# Stepwise substitutions in a minibinder against a PsbP C-terminal domain-containing protein

The target was a PsbP C-terminal domain-containing protein from unclassified Elusimicrobiota.

Target sequence: MLKLLLAFFLLSGCSYADDNAPGTAAESSSGRKTAESDPVKAKAAGKAGRNASAKHEPYNMDHFTCQVPAGWEAGRDKASEAKNKIYELELLGPRVENAPVMIYAAYYAKDNRDFKTYGEFIERNSKDAIGRTETPTRKYTPVKETAMNGIKALSFEREVKEFLHPESTSEESVRVREKFYVLPAKEGFFVLHYYSPASVFNKYLPVFKKLISTFTPL

Starting minibinder sequence: MERSSFETKRERFLIRLIRRLRDSNAPELLSSISSSDDESRESLFEEAYDEVFEEFEEIAEDDGFEFFDDGDDELESFFDAFFSRLVRQYLE

Computed backbone of the complex, before any changes:
């Protein structure tokens, strides 16, 4: 099953590297030529950051609809949805400080893999594992009752120091701010989640709020 | 300089993994290490390692783990670095 049961070496630090791995090929490619075509698209490809504007488009999931920011990359993992019964739309926005702005909208079915209740979701995400709401690297706001489009919801925020290269020894990091709305449903619950580098949290918050204002459980 | 499609997919994988781990038992295991004696600490590290590896493997299967060679030193090195970093985040 697992050839990697080297558990007790976790604190030994880096050691002997076997040089069996070949080097990664360089992937730089130059010379992207535009084909000659009648419609001259005046828009340069380098304007991706301006898609943070207020334009939103309809998006339909099986369990909810909403309007999503135009130009953000939408993603779903349908295999994971069927397996885990968590139906999540992931929206990838602009990069700032080498980290992306992201929005998630998800339905957690009653029989989802991870949480029996929305209270369990809130317990896991609104404080650390031993109940602390402030540490050197993490800060959480109190959970508040609120209304979202006339629907009862719970909200909280957190701020976390995130490593930019968690798979390496790099110490490069960014502070991230996150905002959650949790909406109980007849069966299961919904989560709306905003993730942003702290430096631009207020800049892209209106994009998240517009998605929230159009969010419709089905 | 634009990022490659490969780098974007790797970043999304890591973000999904971190989010998934926050919803697992790993945070509780990792947080318990700091309050444990030396004997219990080794057992908790092993249990946390196994929990994190199970989640890592599950996401890799779901996402079609395209950016590593199959089961080679690169995969082991990647996971060990990730786990070591994760432990530091919870013990700080």
């Amino acid at each position: 099953m697992l050839k990697l049961l080297l558990a007790f070496f976790l604190l030994s630090g880096c050691s002997y590297a076997d040089d069996n791995a070949p080097g990664t090929a360089a992937e730089s490619s130059s010379g992207r030529k535009t084909a000659e075509s009648d419609p001259v698209k005046a828009k340069a490809a380098g304007k991706a950051g301006r898609n943070a504007s207020a334009k939103h488009e309809p998006y339909n999931m099986d369990h909810f609809t909403c309007q999503v920011p135009a130009g953000w990359e939408a993603g779903r993992d349908k295999a994971s949805e069927a397996k885990n019964k968590i139906y999540e739309l992931e929206l990838l926005g602009p990069r700032v400080e080498n980290a992306p702005v992201m929005i998630y909208a998800a339905y957690y079915a009653k029989d989802n893999r991870d949480f029996k209740t929305y209270g369990e979701f809130i317990e896991r995400n609104s404080k650390d594992a031993i109940g602390r709401t402030e540490t050197p690297t993490r800060k959480y706001t109190p959970v508040k009752e609120t209304a979202m489009n006339g629907i009862k919801a719970l909200s909280f925020e957190r701020e976390v120091k995130e490593f930019l290269h968690p798979e390496s020894t790099s110490e490069e990091s960014v502070r991230v701010r996150e905002k959650f709305y949790v909406l109980p449903a007849k069966e299961g619950f919904f989560v709306l989640h905003y993730y942003s580098p702290a430096s631009v949290f207020n800049k892209y918050l209106p994009v998240f709020k517009k998605l929230i204002s159009t969010f419709t459980p089905l | 300089m634009e990022r490659s499609s490969f780098e974007t997919k790797r970043e999304r994988f890591l973000i999904r993994l971190i989010r998934r781990l926050r919803d697992s038992n790993a945070p509780e295991l990792l947080s318990s290490i700091s309050s444990s004696d030396d004997e219990s600490r080794e057992s908790l590290f092993e249990e946390a390692y196994d929990e994190v590896f199970e989640e890592f493997e599950e996401i890799a299967e779901d996402d079609g783990f395209e950016f590593f060679d199959d089961g080679d030193d690169e995969l082991e090195s990647f996971f060990d670095a990730f786990f070591s970093r994760l432990v530091r985040q919870y013990l700080e």

All structures, and the effect of every substitution, were computed predictions rather than measurements.

## 1. R88->L

In helix 4 of the binder, R88 formed a salt bridge with target E171. R88->L, when placed in the starting sequence, left predicted binding about where it was. Leucine found no steady partner, the pose shifted, and binder I15 lost contact with target M102. The salt bridge appeared dispensable, but the start remained the parent sequence.

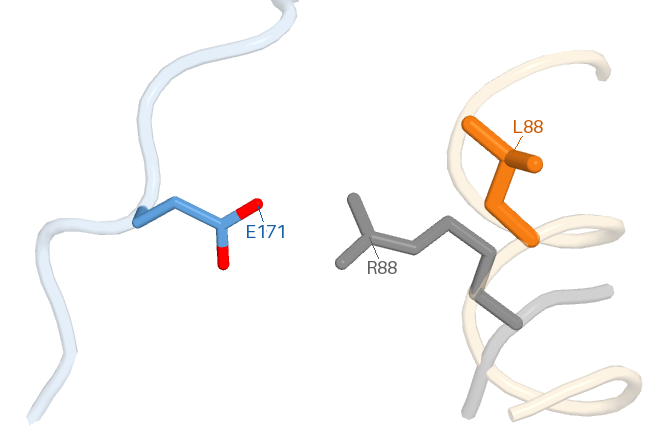
Binder R88->L near target E171, with the old side chain gray, the new one orange and the target blue. Throughout, dashed lines are the polar contacts of just the one model drawn; the text follows the consensus of the predictions, so the two can differ.

## 2. R12->N

Binder R12, in helix 1, formed salt bridges with target E73 and E90 and lay against target L92. What R12->N did was reduce predicted binding. The mutant could not be placed on the target with confidence. Asparagine, short and neutral, probably could not replace a long cation between acidic side chains.

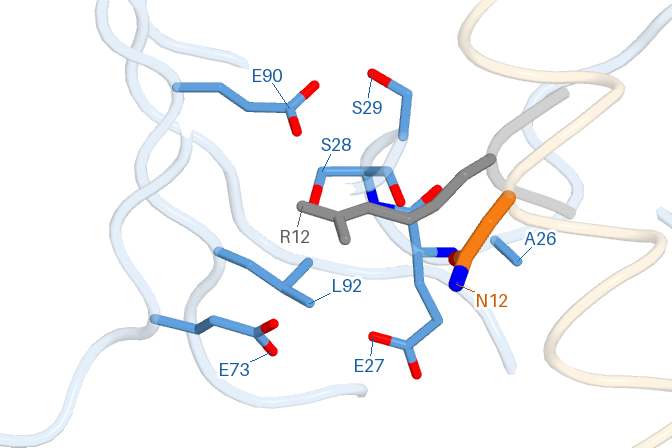
Binder R12->N, with target residues including E73, E90 and L92.

## 3. D23->L

In helix 1, binder D23 touched target F115, hydrogen-bonded to target N125 and, through its backbone, to target R124. It also sat near the like-charged target D114. After D23->L, the binder showed roughly the predicted affinity of the parent sequence.

Leucine kept the backbone bond and rested against target F115 and F121. Relief of repulsion may have been offset by the lost bond to N125.

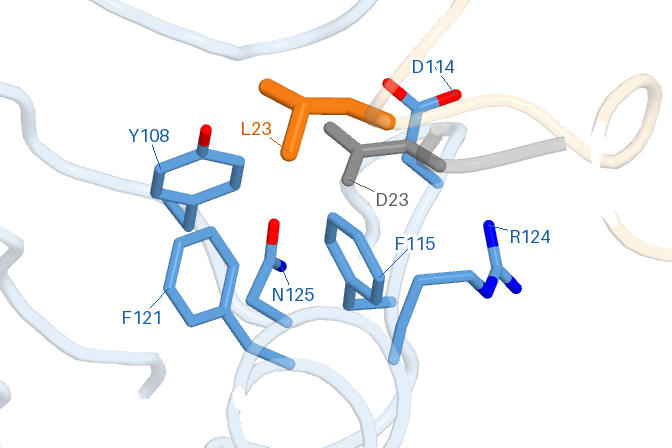
Binder D23->L among target D114, F115, F121, R124 and N125.

## 4. D23->E + E42->Q

Binder D23 lay beside target D114 and F115, while binder E42, in helix 3, had no steady contact. Placed in the parent sequence, D23->E + E42->Q left modelled binding essentially unchanged.

Glutamate kept the F115 contact and the like charge near D114, and Q42 reached target F8. Binder I18 gained contact with target P166, but binder I15 and R22 lost target M102 and E178, respectively. These changes may have cancelled out.

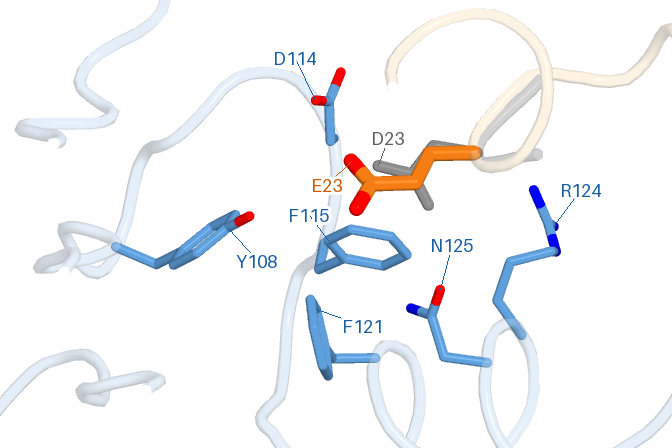
Binder D23->E, with target D114, F115, R124 and N125.

## 5. D23->G

This substitution removed the binder side chain that touched target F115 and bonded to target N125. What D23->G did, basically, was leave predicted binding as it was. Glycine only grazed target D114 and F115, while the backbone of binder R22 picked up a hydrogen bond to target R124. The aspartate seemed to offer little net benefit.

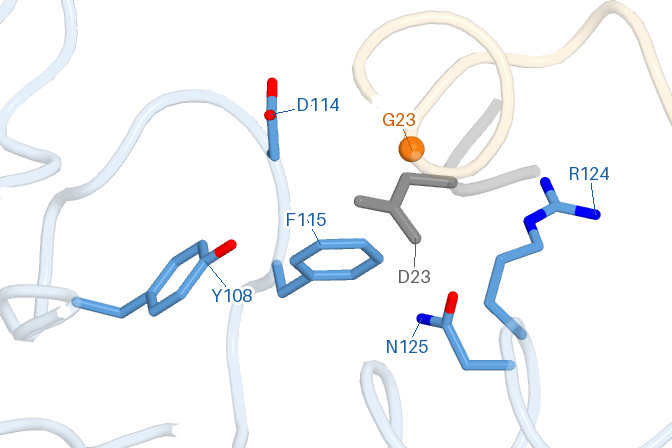
Binder D23->G beside target D114, F115, R124 and N125.

## 6. D23->E + F45->W

Binder D23 faced target D114 and F115, and binder F45, in helix 3, lay against target L10 and L11. After D23->E + F45->W, expected affinity was about level with the parent sequence.

Glutamate again stayed near D114, and tryptophan covered target L6, A7 and L10. Binder R16 and R22 lost their salt bridges to target E90 and E178, respectively. The target's hydrophobic N-terminal helix apparently had room for a larger ring, without the pair bringing any advantage.

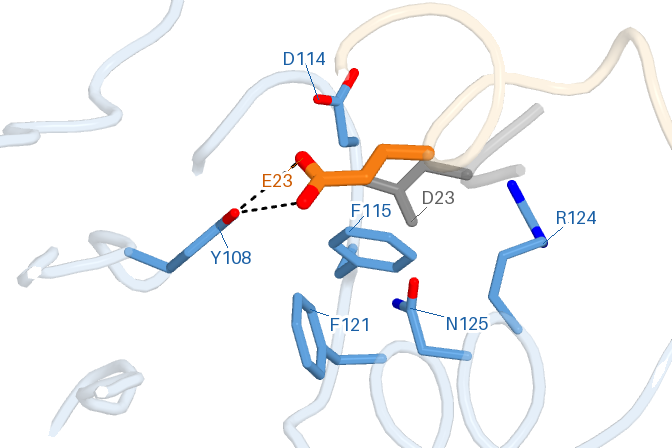
Binder D23->E near target Y108, D114, F115 and F121.

## 7. R22->Y

Binder R22, in helix 1, formed salt bridges with target E162 and E178, close to the positive target R138 and R158. In the parent sequence, R22->Y shifted predicted binding unfavorably. No reliable pose emerged. The salt bridges probably outweighed the nearby repulsion, and neutral tyrosine could not supply them.

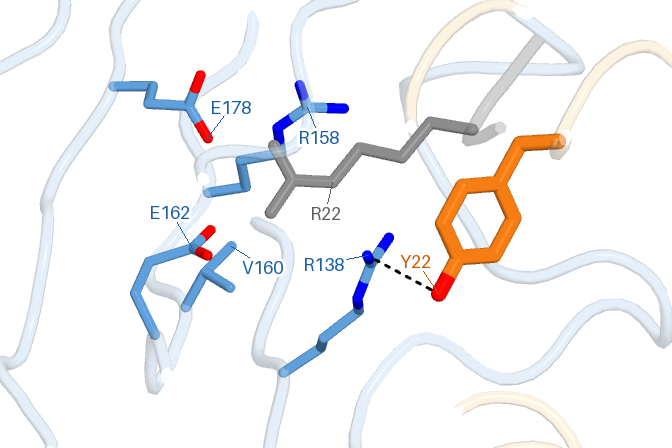
Binder R22->Y, with target R138, R158, E162 and E178.

## 8. Q89->F

Binder Q89, in helix 4, rested on target F163. The effect of Q89->F on computed binding was negligible. Phenylalanine kept that contact and added target T137. Elsewhere, binder I18 and E76 reached target P166 and L2, while binder A81 left target E167. Extra hydrophobic surface here did not seem sufficient for a gain.

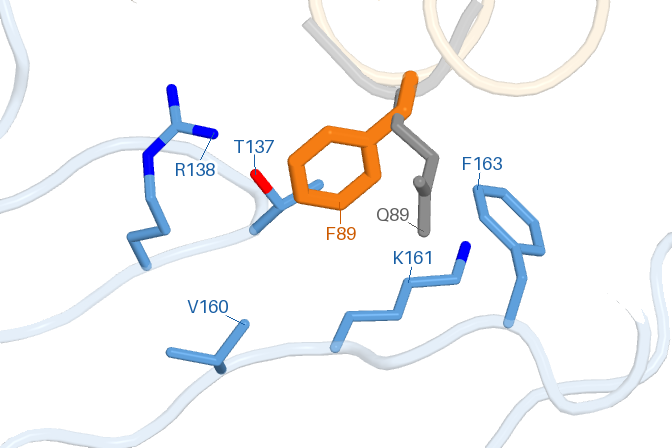
Binder Q89->F near target T137 and F163, with the old binder laid onto the new pose.

## 9. Y49->E

Binder Y49, in helix 3, had no steady contact with the target. After Y49->E, the binder showed near parity in predicted affinity with the parent sequence. Glutamate merely brushed target K3, and binder I15 slipped off target M102. The opposite charges formed no salt bridge, which may be why they added nothing.

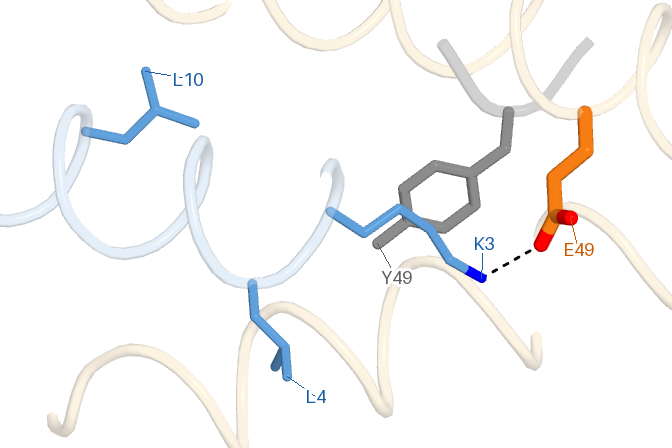
Binder Y49->E, with target K3, L4 and L10.

## 10. R20->V

Binder R20, in helix 1, sat close to another positive residue, target R113. R20->V, placed in the parent sequence, caused a large unfavorable shift in predicted binding. The mutant had no dependable pose, and the old contact did not explain the loss. Branched valine may have destabilized the helix, or arginine may have been attracted to the neighboring target D114.

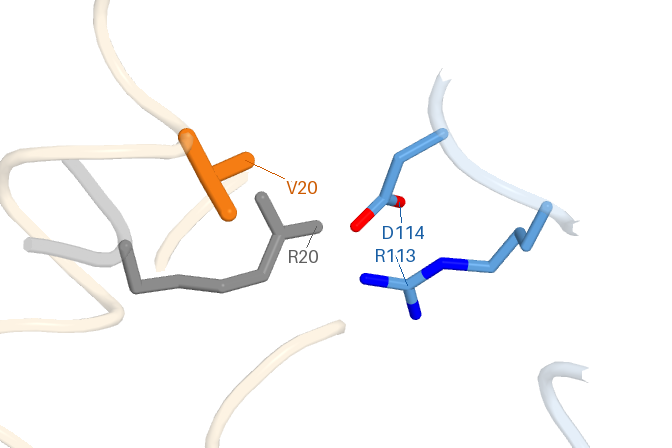
Binder R20->V beside target R113 and D114.

## 11. E28->Y

Binder E28, in helix 2, made only glancing contact with target A129. What E28->Y did was leave expected binding much as it was. Tyrosine settled against A129 in a shifted pose, but an alanine in a loop presumably offered the ring little surface to bury.

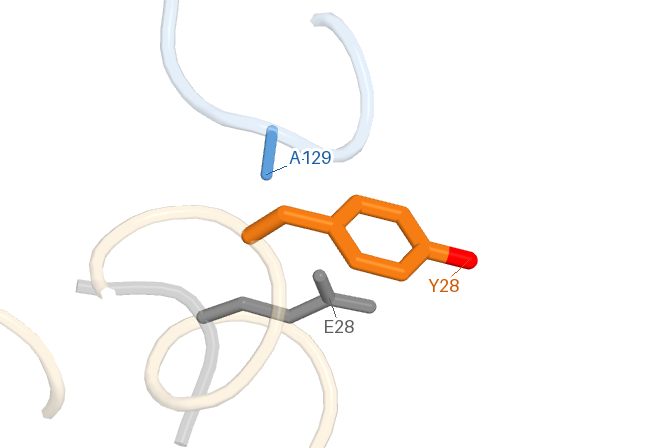
Binder E28->Y next to target A129.

## 12. S31->Q + A81->N

Binder S31, in helix 2, skimmed target A129 and I130, and binder A81, in helix 4, touched target E167. After S31->Q + A81->N, the binder showed a gain in predicted affinity, and this mutant became the parent sequence.

Glutamine lay against target D128 and I130 and hydrogen-bonded to the backbone of A129. Asparagine bonded to the backbone of E167 and also touched target S168. Binder F82 gained a backbone bond with target P166, although binder R16 and Q89 lost target E90 and F163.

Amide side chains plausibly suited these loops, since loop backbones often have free hydrogen-bonding groups. Neither substitution was tested alone, so neither could take the credit.

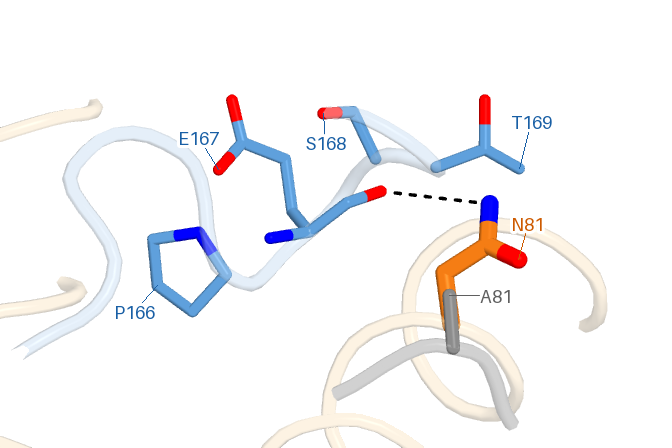
Binder A81->N, with target P166, E167, S168 and T169.

## 13. D23->A

In the new parent sequence, binder D23 still sat near target D114, touched target F115 and bonded through its backbone to target R124. D23->A shifted modelled binding favorably and was carried forward.

Alanine nestled against D114 and F115 and kept the backbone bond. Binder R20 now lay along target R113 and formed a salt bridge with D114. Charge removal alone was an unlikely explanation, because leucine and glycine had brought no gain. A small, helix-favoring side chain may have fitted best, though those mutants had a different parent sequence.

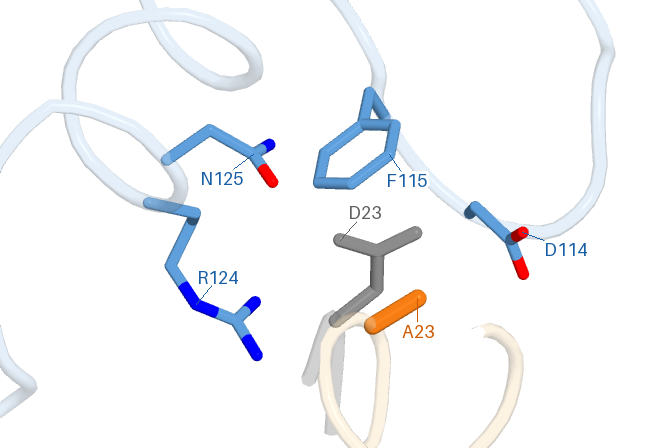
Binder D23->A among target D114, F115, R124 and N125.

## 14. R85->K

From helix 4, binder R85 touched target F163, P166 and T169, bonded to the backbone of target S168, T169 and S170, and paired with target E171. What R85->K did, basically, was leave predicted binding unchanged, and it was not kept.

Lysine lost T169 and E171 but held the other partners. A long, positive hydrogen-bond donor seemed to be enough for this loop.

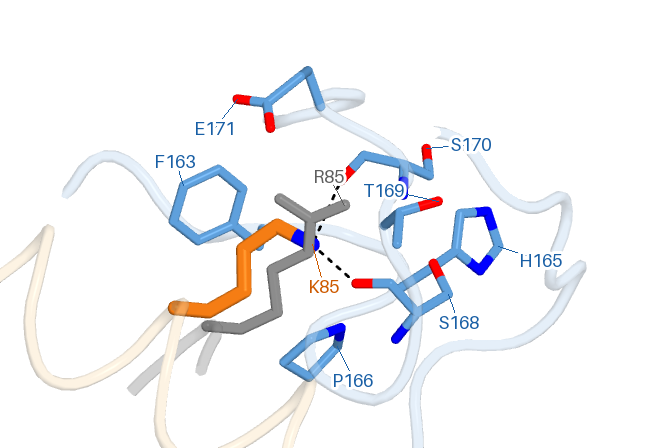
Binder R85->K, with target F163, P166, S168, T169, S170 and E171.

## 15. R3->Y + S84->F

Binder R3, in the N-terminal loop, had no steady contact in this parent sequence, and binder S84, in helix 4, scarcely reached target F9. After R3->Y + S84->F, the binder showed a loss in computed affinity.

Tyrosine met target L92 and phenylalanine met F9, while binder Q31 traded a hydrogen bond with target D128 for one with the backbone of target I130. These contacts did not explain the loss, and neither substitution could be singled out.

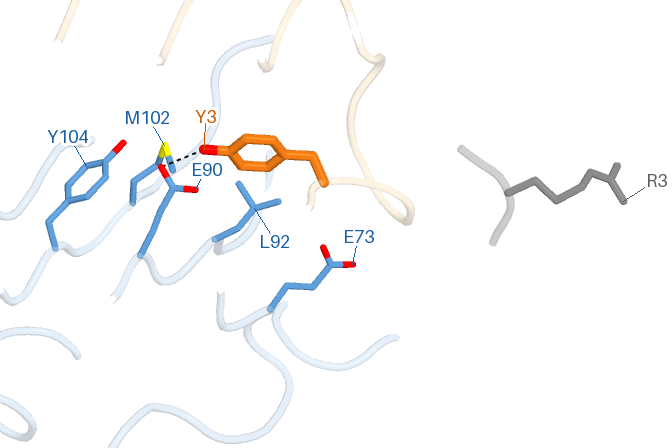
Binder R3->Y near target E73, E90 and L92, with the old binder laid onto the new pose.

## 16. R10->I + Q31->L

Binder R10, in helix 1, leaned on target E167, and binder Q31 hydrogen-bonded to target D128 and the backbone of target A129. Introduced into the parent sequence, R10->I + Q31->L shifted predicted binding unfavorably.

Isoleucine made no steady contact, and leucine touched target A129 and I130 without hydrogen bonds. The backbones of binder A23 and Q89 also lost their bonds to target R124 and R138. Losing polar interactions was a plausible cause, although the share of each substitution was unknown.

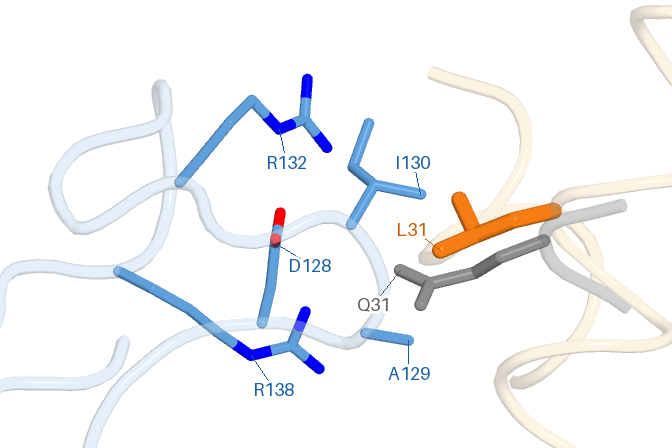
Binder Q31->L beside target D128, A129 and I130.

## 17. T8->K

Binder T8, in helix 1, had no steady partner on the target. What T8->K did was boost predicted binding, so it joined the parent sequence.

Lysine had no steady partner either. The pose shifted and binder Q31 lost its hydrogen bond to target D128, so the contacts gave no explanation. Lysine favors helices more than threonine does and may have steadied helix 1, or its charge may have acted at a distance.

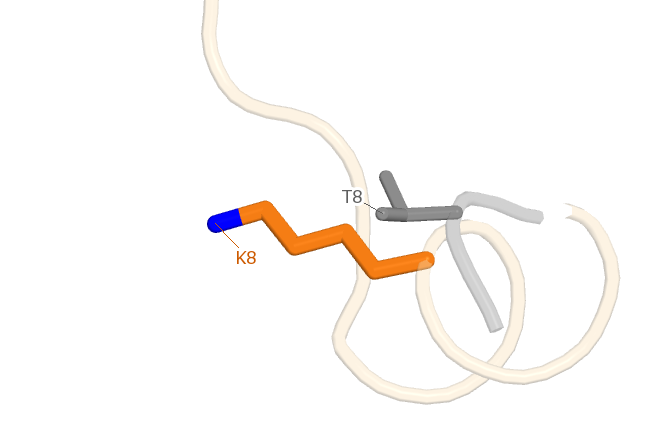
Binder T8->K, with no target residue close enough to be drawn.

## 18. L91->T

Binder L91, at the end of helix 4, made no lasting contact with the target. After L91->T, predicted affinity was on a par with the parent sequence, which was retained.

Threonine likewise found no partner. Binder Y90 gained contact with target R138, and binder R16 lost a salt bridge with target D77. The position seemed peripheral enough to tolerate a polar residue.

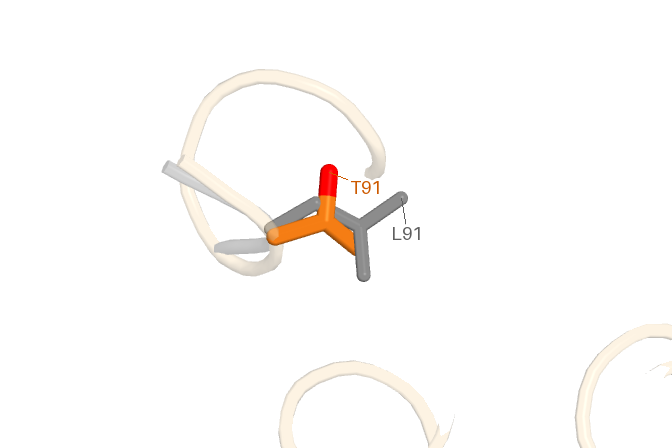
Binder L91->T, with the old binder laid onto the new pose and no target residue near enough to draw.

## The resulting design

The best design carried T8->K + D23->A + S31->Q + A81->N. Its predicted binding was far better than that of the start, and its interface was modelled with confidence.

Final sequence: MERSSFEKKRERFLIRLIRRLRASNAPELLQSISSSDDESRESLFEEAYDEVFEEFEEIAEDDGFEFFDDGDDELESFFDNFFSRLVRQYLE

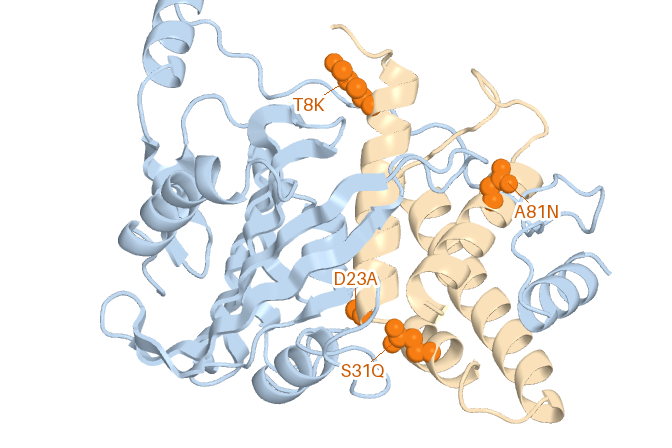
The whole final complex, with the target pale blue, the binder pale orange and the side chains that differ from the start as orange spheres.

## What the predictions favored for this target

Above all, the predictions favored arginines along binder helix 1. R12 paired with target E73 and E90, R20 with target D114, and R22 with target E162 and E178. A neutral replacement at each lowered predicted binding, most sharply at position 20. Alanine was preferred at binder position 23, against target D114 and F115, and lysine at position 8, despite having no steady contact.

The target's loops appeared to suit hydrogen-bond donors. Binder Q31 and N81, favored as a pair, reached the backbone of target A129 and E167, and either arginine or lysine served at binder position 85. The final model also placed binder L14 and F82 on target P166, binder F45 on target L6 and L10, and the acidic binder E55, E58 and D62 opposite target K83 and R113, though none of these was tested alone.

The changes to avoid were removing those helix 1 arginines, even beside a like charge, making binder positions 10 and 31 hydrophobic together, and pairing aromatics at 3 and 84. Larger hydrophobic or aromatic side chains at binder positions 23, 28 and 89 added contact without improving predicted binding.